**Stepwise replacements in a nanobody against a haloarchaeal Tat signal-sequence protein**

The target was a Tat (twin-arginine translocation) pathway signal sequence protein from Haloferacaceae, and the binder was a nanobody. Residues are numbered sequentially along each chain shown.

Target sequence: MSSIYSRRNVLRVCGAGLCLGITGLGGCSEVLSSRELGHFVEVFNLMKSTETFVVEVTNRDGERLYRREFRLSGDKGEEGTEAFSGVPARITVTSDRYGTIRRKWPETDCGSNSAGGADLYLTAKGVQVQPDCSTQYLE

Starting nanobody: QVQLQESGGGLVEAGGSLRLSCLGSGLSVSFLEMGWFRQAPGKEREFVASIGRSGGSTNYADSVKGRFTISRDNAKNTVYLQMSSLKPEDTAVYYCAGLAGDEILVWGQGTQVTVSS

Modelled complex:
Amino acid sequence: MSSIYSRRNVLRVCGAGLCLGITGLGGCSEVLSSRELGHFVEVFNLMKSTETFVVEVTNRDGERLYRREFRLSGDKGEEGTEAFSGVPARITVTSDRYGTIRRKWPETDCGSNSAGGADLYLTAKGVQVQPDCSTQYLE
Amino acid sequence: QVQLQESGGGLVEAGGSLRLSCLGSGLSVSFLEMGWFRQAPGKEREFVASIGRSGGSTNYADSVKGRFTISRDNAKNTVYLQMSSLKPEDTAVYYCAGLAGDEILVWGQGTQVTVSS
């Protein structure tokens, strides 16, 4: 074993609320809280024109989980939008171009490292949706 | 608008390897799921491989599993197809494609791959 001594660490991982091994950091529970995975949308305007549109995500009961207005020039996208919680079921996109378009939230098994998101594409044929298994955390 | 340009095709002996590249311009290919398709003379264009936006989700046609690897470098706006253990049956024009959901948004111009026996 070269160079680096194998101390498991002066610093310990405080999983499950345990902060043992972090000497002098008595209040580490907030720093070491598990981060919760969140759902998200990313939007991409594949039209030539600037598009202004509203994206709303609702659960099965119609409760709003997410809503944001976007204004994107042609061939532009917005990634890393704010993550949200709940169990999304439906996406509604509203704009002058499309009126109101409704889509099912894309179902996919993203495993344990992602709650799952949706990529939304504005195209000449309408709104296309695909699942996105990137990792996003609630803030 | 989005344009895709393939390169790296050519003549190779059976058992050989080639690496195809697909360079995007206009729209960043990082917005799209990307795929490779191929078309042999007299046949319909068929799926070869696809890769999700982040590079982690890949799919392959059964005929190429274990021999071909799709990858992407979003910083270079480029998608790759590493082809190994090539067979004469792999002879085709190979097309890169950008996908938005179920829609194929754009095709590349194609690059010829010829595998001699």

Structures and outcomes alike were computed, not measured: each statement about binding is a prediction that rests on how well a modelled interface scored.

1. Step 1 combined L27F in CDR1, S54E in CDR2 and D102E in CDR3 of the starting design, the first current lead. The variant ranked far lower, and the lead was kept. In the lead, binder Leu27 lay against target Leu46 and Asp75, while Ser54 and Asp102 only grazed target Ser134 and Gln128. The variant gave no dependable placement on the target, so there were no new contacts to explain the loss or to assign it to one replacement.

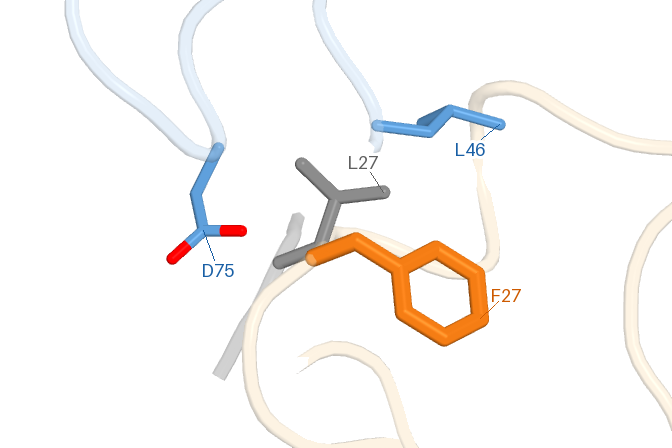
Close-up of L27F near target Leu46 and Asp75, with the old side chain in gray, the new one in orange and the target's residues in blue. Each close-up shows one of several predicted models, with close polar atoms joined by dashes; the text counts only contacts that most of the models share.

2. Step 2 combined F31G in CDR1 with L99M and E103T in CDR3. It underperformed in silico by a large margin, so the starting design stayed in the lead. Binder Phe31 had rested on target Phe44 and Lys76, and its backbone had hydrogen-bonded to Tyr121. Glu103 had hydrogen-bonded to Thr123 and touched Thr123 and Gln128; Leu99 had made only slight contact with Gln130. No reliable pose emerged for the variant. Loss of the aromatic side chain at 31 may have contributed, but the three changes were not separated.

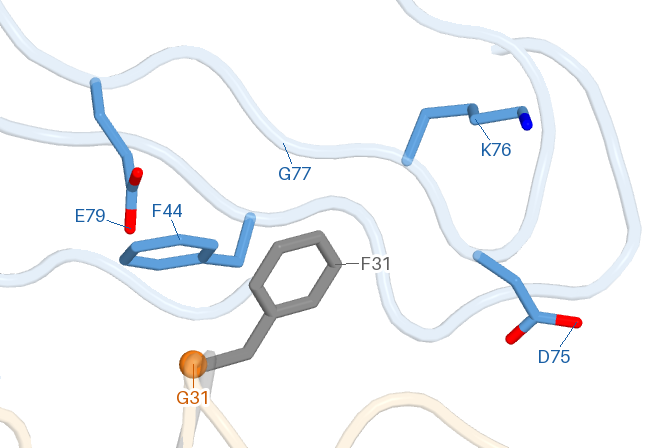
Close-up of F31G, laid onto the earlier design's pose, with target Phe44, Asp75, Lys76, Gly77 and Glu79.

3. Step 3 made a single replacement in CDR1, F31V. It was predicted to bind far more weakly, and the lead did not change. Val31 kept the contact with target Phe44 and the backbone hydrogen bond to Tyr121, but lost Lys76, which binder Leu27 now touched instead. In CDR3, Glu103 lost both its hydrogen bond to and its contact with target Thr123. The likely reason is size: valine is smaller than phenylalanine and covers less of this surface.

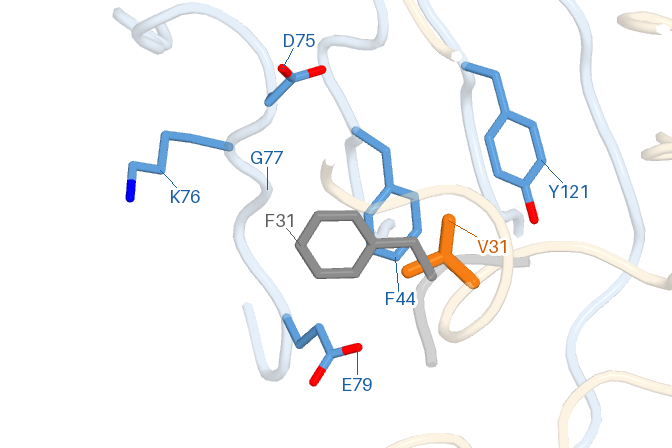
Close-up of F31V with target Phe44, Asp75, Lys76, Gly77, Glu79 and Tyr121.

4. Step 4 joined F31W and L32Y in CDR1 with L99I in CDR3. It ranked about level with the current lead, which was retained. Trp31 kept the backbone bond to target Tyr121 and spread over Phe44, Leu46, Asp75, Lys76 and Gly77. Tyr32 added Leu46 to the Tyr121 contact already made by Leu32, and Ile99 still only grazed Gln130. The pose shifted, however, and binder Leu27 lost Asp75 while Glu103 lost its contact with Thr123. These losses may have offset the wider aromatic coverage.

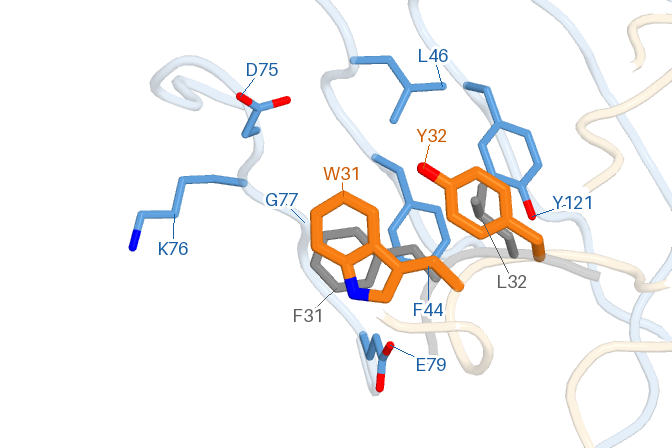
Close-up of F31W and L32Y with target Phe44, Leu46, Asp75, Lys76, Gly77, Glu79 and Tyr121.

5. Step 5 tested E103L in CDR3 by itself. No clear difference in rank resulted, and the starting design remained the lead. Leu103 gave up the hydrogen bond to target Thr123 but still lay against Thr123 and Gln128. Elsewhere, binder Arg53 gained contact with Asp119, and the backbone of Asp102 gained a hydrogen bond to Gln128. Leucine is large enough to keep the nonpolar part of the contact, which may have made up for the lost polar one.

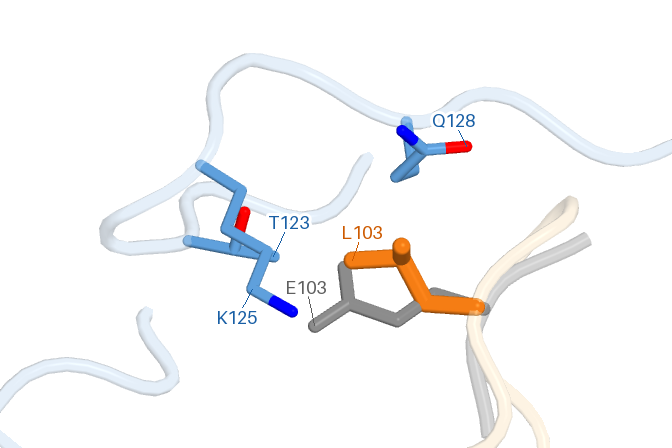
Close-up of E103L with target Thr123, Lys125 and Gln128.

6. Step 6 put a different residue at the same CDR3 position, E103V. This one ranked far lower than the current lead and was not carried forward. The glutamate's hydrogen bond to target Thr123 and its contacts with Thr123 and Gln128 had no modelled counterpart, because the variant settled into no trustworthy pose. Valine is shorter than either glutamate or leucine and cannot hydrogen-bond through its side chain, which may be why it fared worse than both.

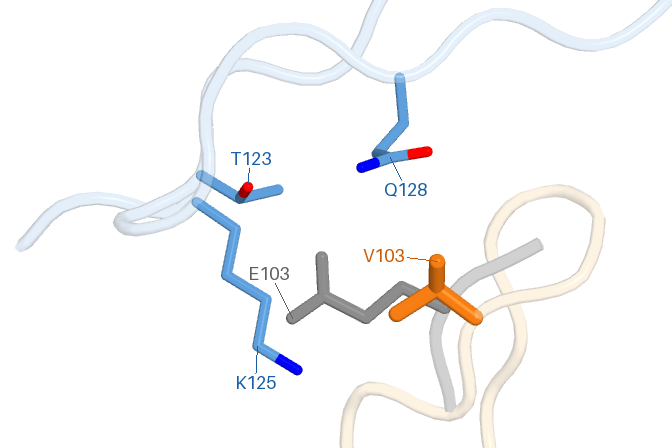
Close-up of E103V, laid onto the earlier design's pose, with target Thr123, Lys125 and Gln128.

7. Step 7 changed one CDR3 residue, L105F. It outperformed the starting design in silico and became the current lead. Phe105 met target Leu46, just as Leu105 had. The visible gains were at binder Glu103, which now touched target Lys125 and added a hydrogen bond to Gln128. A larger nonpolar side chain suits a leucine, but the contact itself looked unchanged, so the reason for the gain remains tentative.

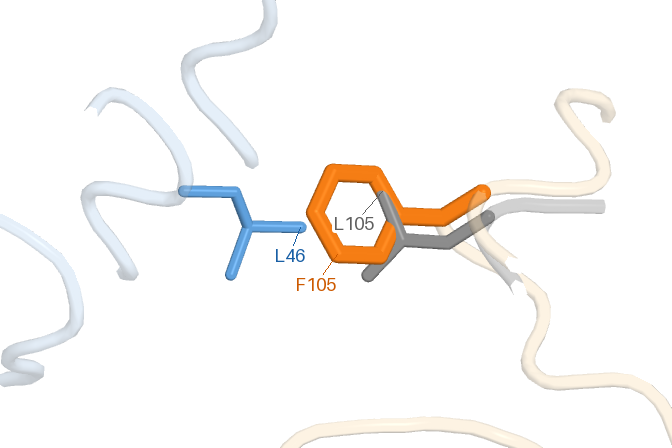
Close-up of L105F with target Leu46.

8. Step 8 returned to E103V, now on the lead carrying Phe105. It was predicted to bind more weakly, and the lead stood. Glu103 had hydrogen-bonded to target Thr123 and Gln128 and touched Thr123, Lys125 and Gln128; Val103 kept only the contact with Gln128. The pose shifted, and binder Gln1, in the framework, gained contact with Lys48. As before, a short nonpolar side chain probably could not replace glutamate's polar contacts here.

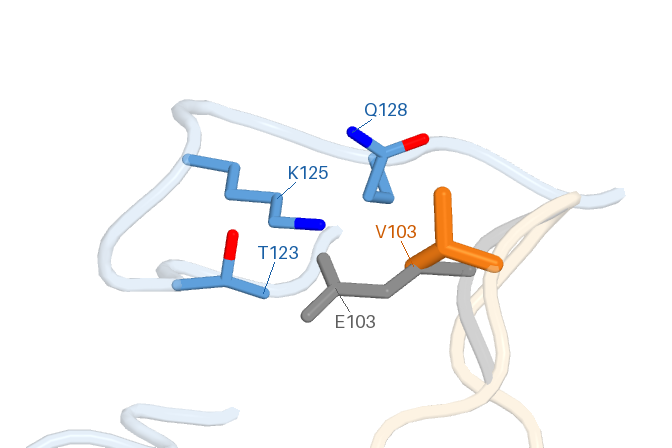
Close-up of E103V, in the design carrying Phe105, with target Thr123, Lys125 and Gln128.

9. Step 9 replaced three neighbours in CDR1: F31R, L32F and E33S. The combination ranked higher and became the new lead. Arg31 kept the contacts with target Phe44 and Lys76 and the backbone bond to Tyr121. Its side chain added a salt bridge with Glu78 and hydrogen bonds to the backbone of Asp75, Lys76 and Gly77. Phe32 touched Leu46 as well as Tyr121, and Ser33 hydrogen-bonded to Gln130, which Glu33 had only brushed along with Tyr121. The backbone of Asp102 also gained a bond to Gln128. Against this, binder Leu27 lost Leu46 and Asp75, and Arg53 lost its salt bridge with Glu42. Arginine's positive charge plausibly suits Glu78, though the three replacements were not tested apart.

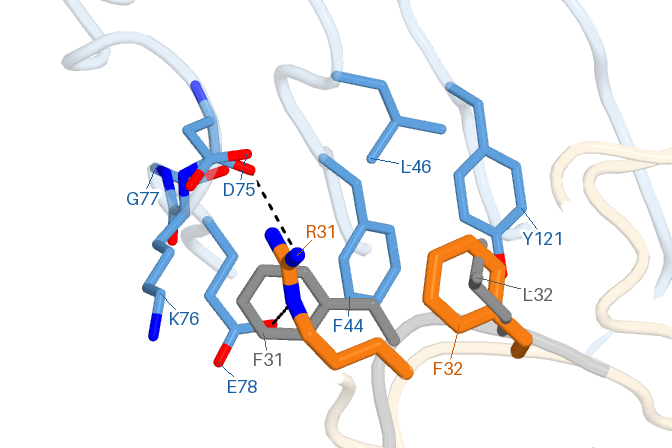
Close-up of F31R and L32F with target Phe44, Leu46, Asp75, Lys76, Gly77, Glu78 and Tyr121.

10. Step 10 paired A100T with F105D, both in CDR3. The pair ranked lower, and the lead from step 9 was kept. Thr100 still touched target Tyr121, as Ala100 had, but Asp105 had only marginal contact with Leu46. The backbone bond from binder Asp102 to Gln128 disappeared, as did Glu103's hydrogen bond to and contact with Thr123. A charged aspartate is a poor partner for nonpolar Leu46, which may account for part of the drop.

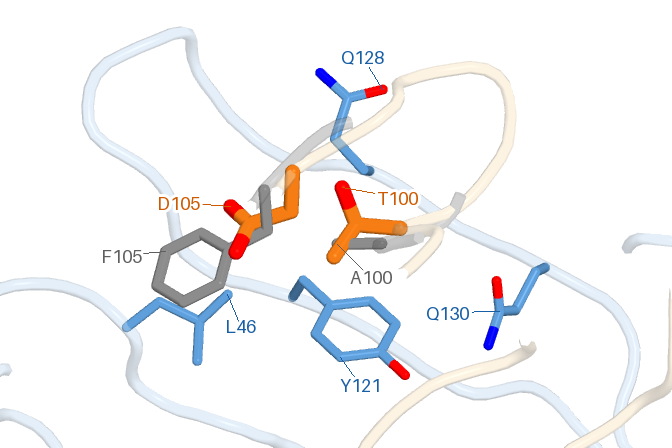
Close-up of A100T and F105D with target Leu46, Tyr121, Gln128 and Gln130.

11. Step 11 paired G52V in CDR2 with F105I in CDR3. It was predicted to bind more tightly than the current lead and replaced it. Gly52 had made no steady contact, whereas Val52 lay against target Pro131 and Asp132. Nearby, Ser54 gained hydrogen bonds to Asp132 from both backbone and side chain, and Arg53 gained contact with Glu42. Ile105, by contrast, only skimmed Leu46, which Phe105 had contacted fully. The gain may therefore owe more to the new nonpolar contact with Pro131, but the pair was not split.

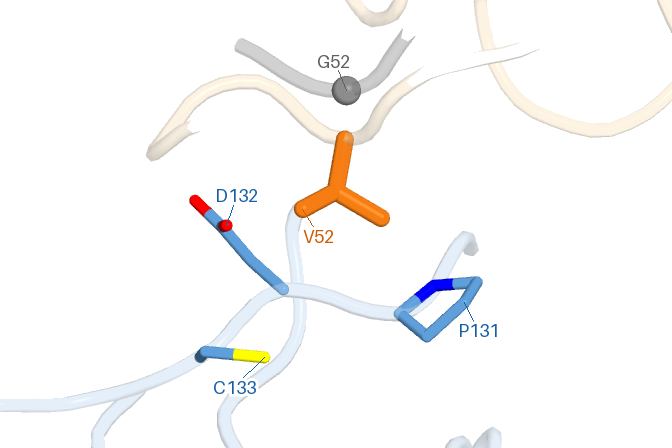
Close-up of G52V with target Pro131, Asp132 and Cys133.

12. Step 12 combined R31K in CDR1 with R53M and S57F in CDR2. It ranked far lower, and the step 11 design stayed in the lead. Arg31 had its salt bridge with target Glu78, side-chain hydrogen bonds to the backbone of Asp75 and Lys76, and its other contacts. Arg53 had salt bridges with Asp119 and Asp132, and Ser57 hydrogen-bonded to Thr108 and to the backbone of Asp109. The variant yielded no dependable pose. Methionine removes a positive charge that faced acidic residues, a plausible but unisolated cause.

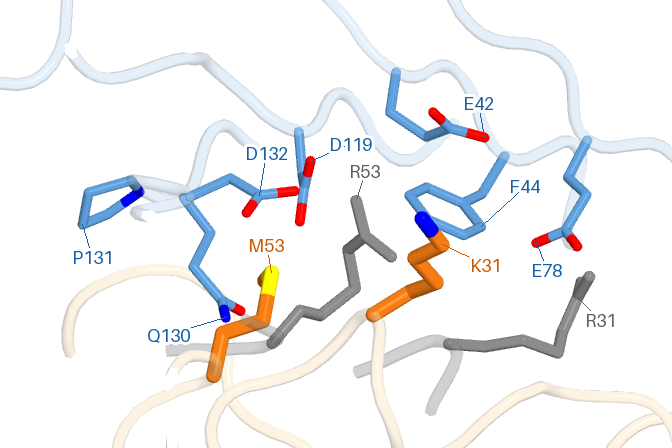
Close-up of R31K and R53M with target Glu42, Phe44, Glu78, Asp119, Gln130, Pro131 and Asp132.

13. Step 13 made one CDR3 replacement, L99K. Its rank was essentially the same as the lead's, and it was not adopted. Lys99, like Leu99, made only slight contact with target Tyr121 and Gln130, while binder Glu103 gained contact with Lys125. A side chain so lightly engaged probably has little influence, whether nonpolar or charged.

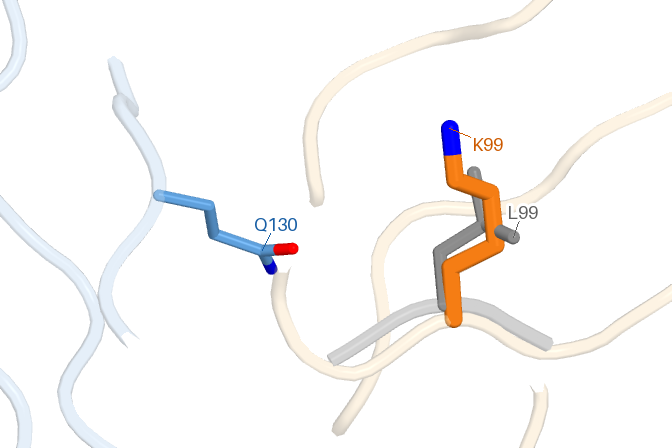
Close-up of L99K with target Gln130.

14. Step 14 combined F32T in CDR1, R53M in CDR2 and A100V in CDR3. It underperformed the current lead in silico by a wide margin and was dropped. Phe32 had covered target Leu46 and Tyr121, Ala100 had touched Tyr121, and Arg53 had bridged Asp119 and Asp132. The model again offered no reliable placement. Losing both an aromatic ring and a positive charge may have hurt, but the shares cannot be divided.

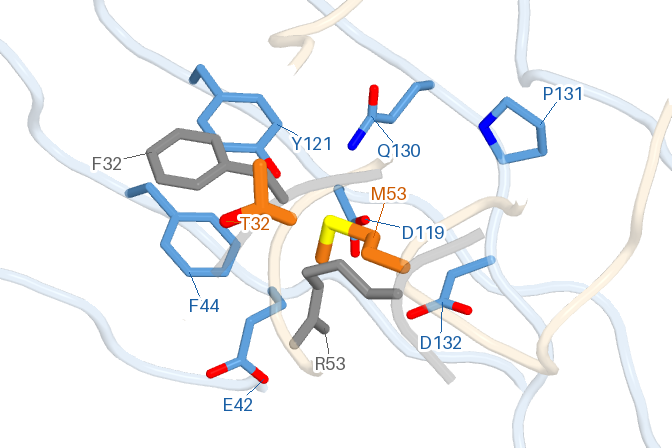
Close-up of R53M and F32T, laid onto the earlier design's pose, with target Glu42, Phe44, Asp119, Tyr121, Gln130, Pro131 and Asp132.

15. Step 15 changed three CDR2 residues: R53K, S54N and S57L. The variant ranked lower, leaving the lead in place. Lys53 formed salt bridges with target Glu42, Asp119 and Asp132, and Asn54 kept both bonds to Asp132 while adding one from its side chain to the backbone of Cys133. Leu57, however, lost Ser57's hydrogen bonds to Thr108 and the backbone of Asp109, and only skirted Asp109, Pro131 and Cys133. Leucine's side chain cannot hydrogen-bond, which may explain the drop, though the changes came together.

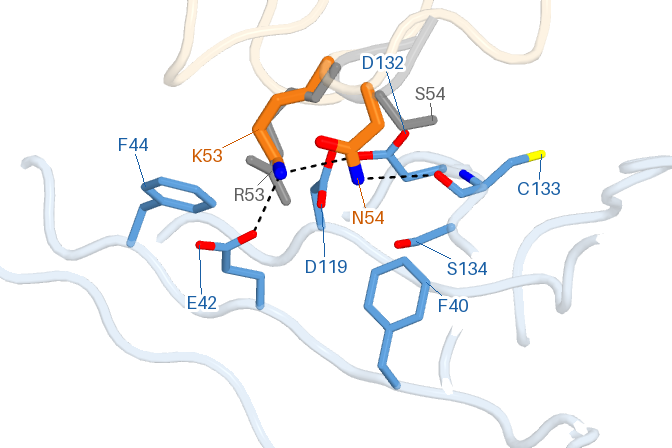
Close-up of R53K and S54N with target Phe40, Glu42, Phe44, Asp119, Asp132, Cys133 and Ser134.

The overall best design was the lead set at step 11, which carried F31R, L32F, E33S, G52V and L105I relative to the start. It was predicted to bind far more tightly than the starting design.

Final nanobody: QVQLQESGGGLVEAGGSLRLSCLGSGLSVSRFSMGWFRQAPGKEREFVASIVRSGGSTNYADSVKGRFTISRDNAKNTVYLQMSSLKPEDTAVYYCAGLAGDEIIVWGQGTQVTVSS

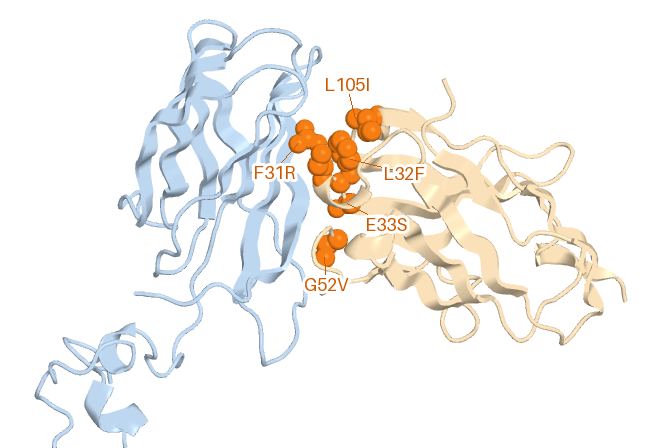
The whole final complex, with the target in pale blue, the binder in pale orange and the side chains that differ from the start as orange spheres.

**What this target wants from a binder**

The predictions favored a large side chain at binder position 31, where valine alone was costly. Arginine, which reached target Glu78, arrived in the best CDR1 combination. Beside it, an aromatic residue at 32 suited Leu46 and Tyr121, and serine at 33 could bond to Gln130. In CDR2, the best design used valine at 52 against Pro131, arginine at 53 facing Asp119 and Asp132, and small polar serines at 54 and 57. Both combinations with methionine at 53 fell far behind, and lysine there kept the charge pairing but was tested only within a weaker trio.

In CDR3, glutamate at 103 served Thr123 and Gln128. Leucine matched it in the starting design, but valine ranked lower in both designs where it was tried. Position 105 favored a nonpolar residue: phenylalanine helped on its own, isoleucine was accepted alongside G52V, and aspartate appeared only in a weaker pair. Position 99 seemed tolerant. The predictions thus advise against shrinking the side chains at 31 and 103, and, less certainly, against removing the positive charge at 53 or the hydrogen-bonding serine at 57.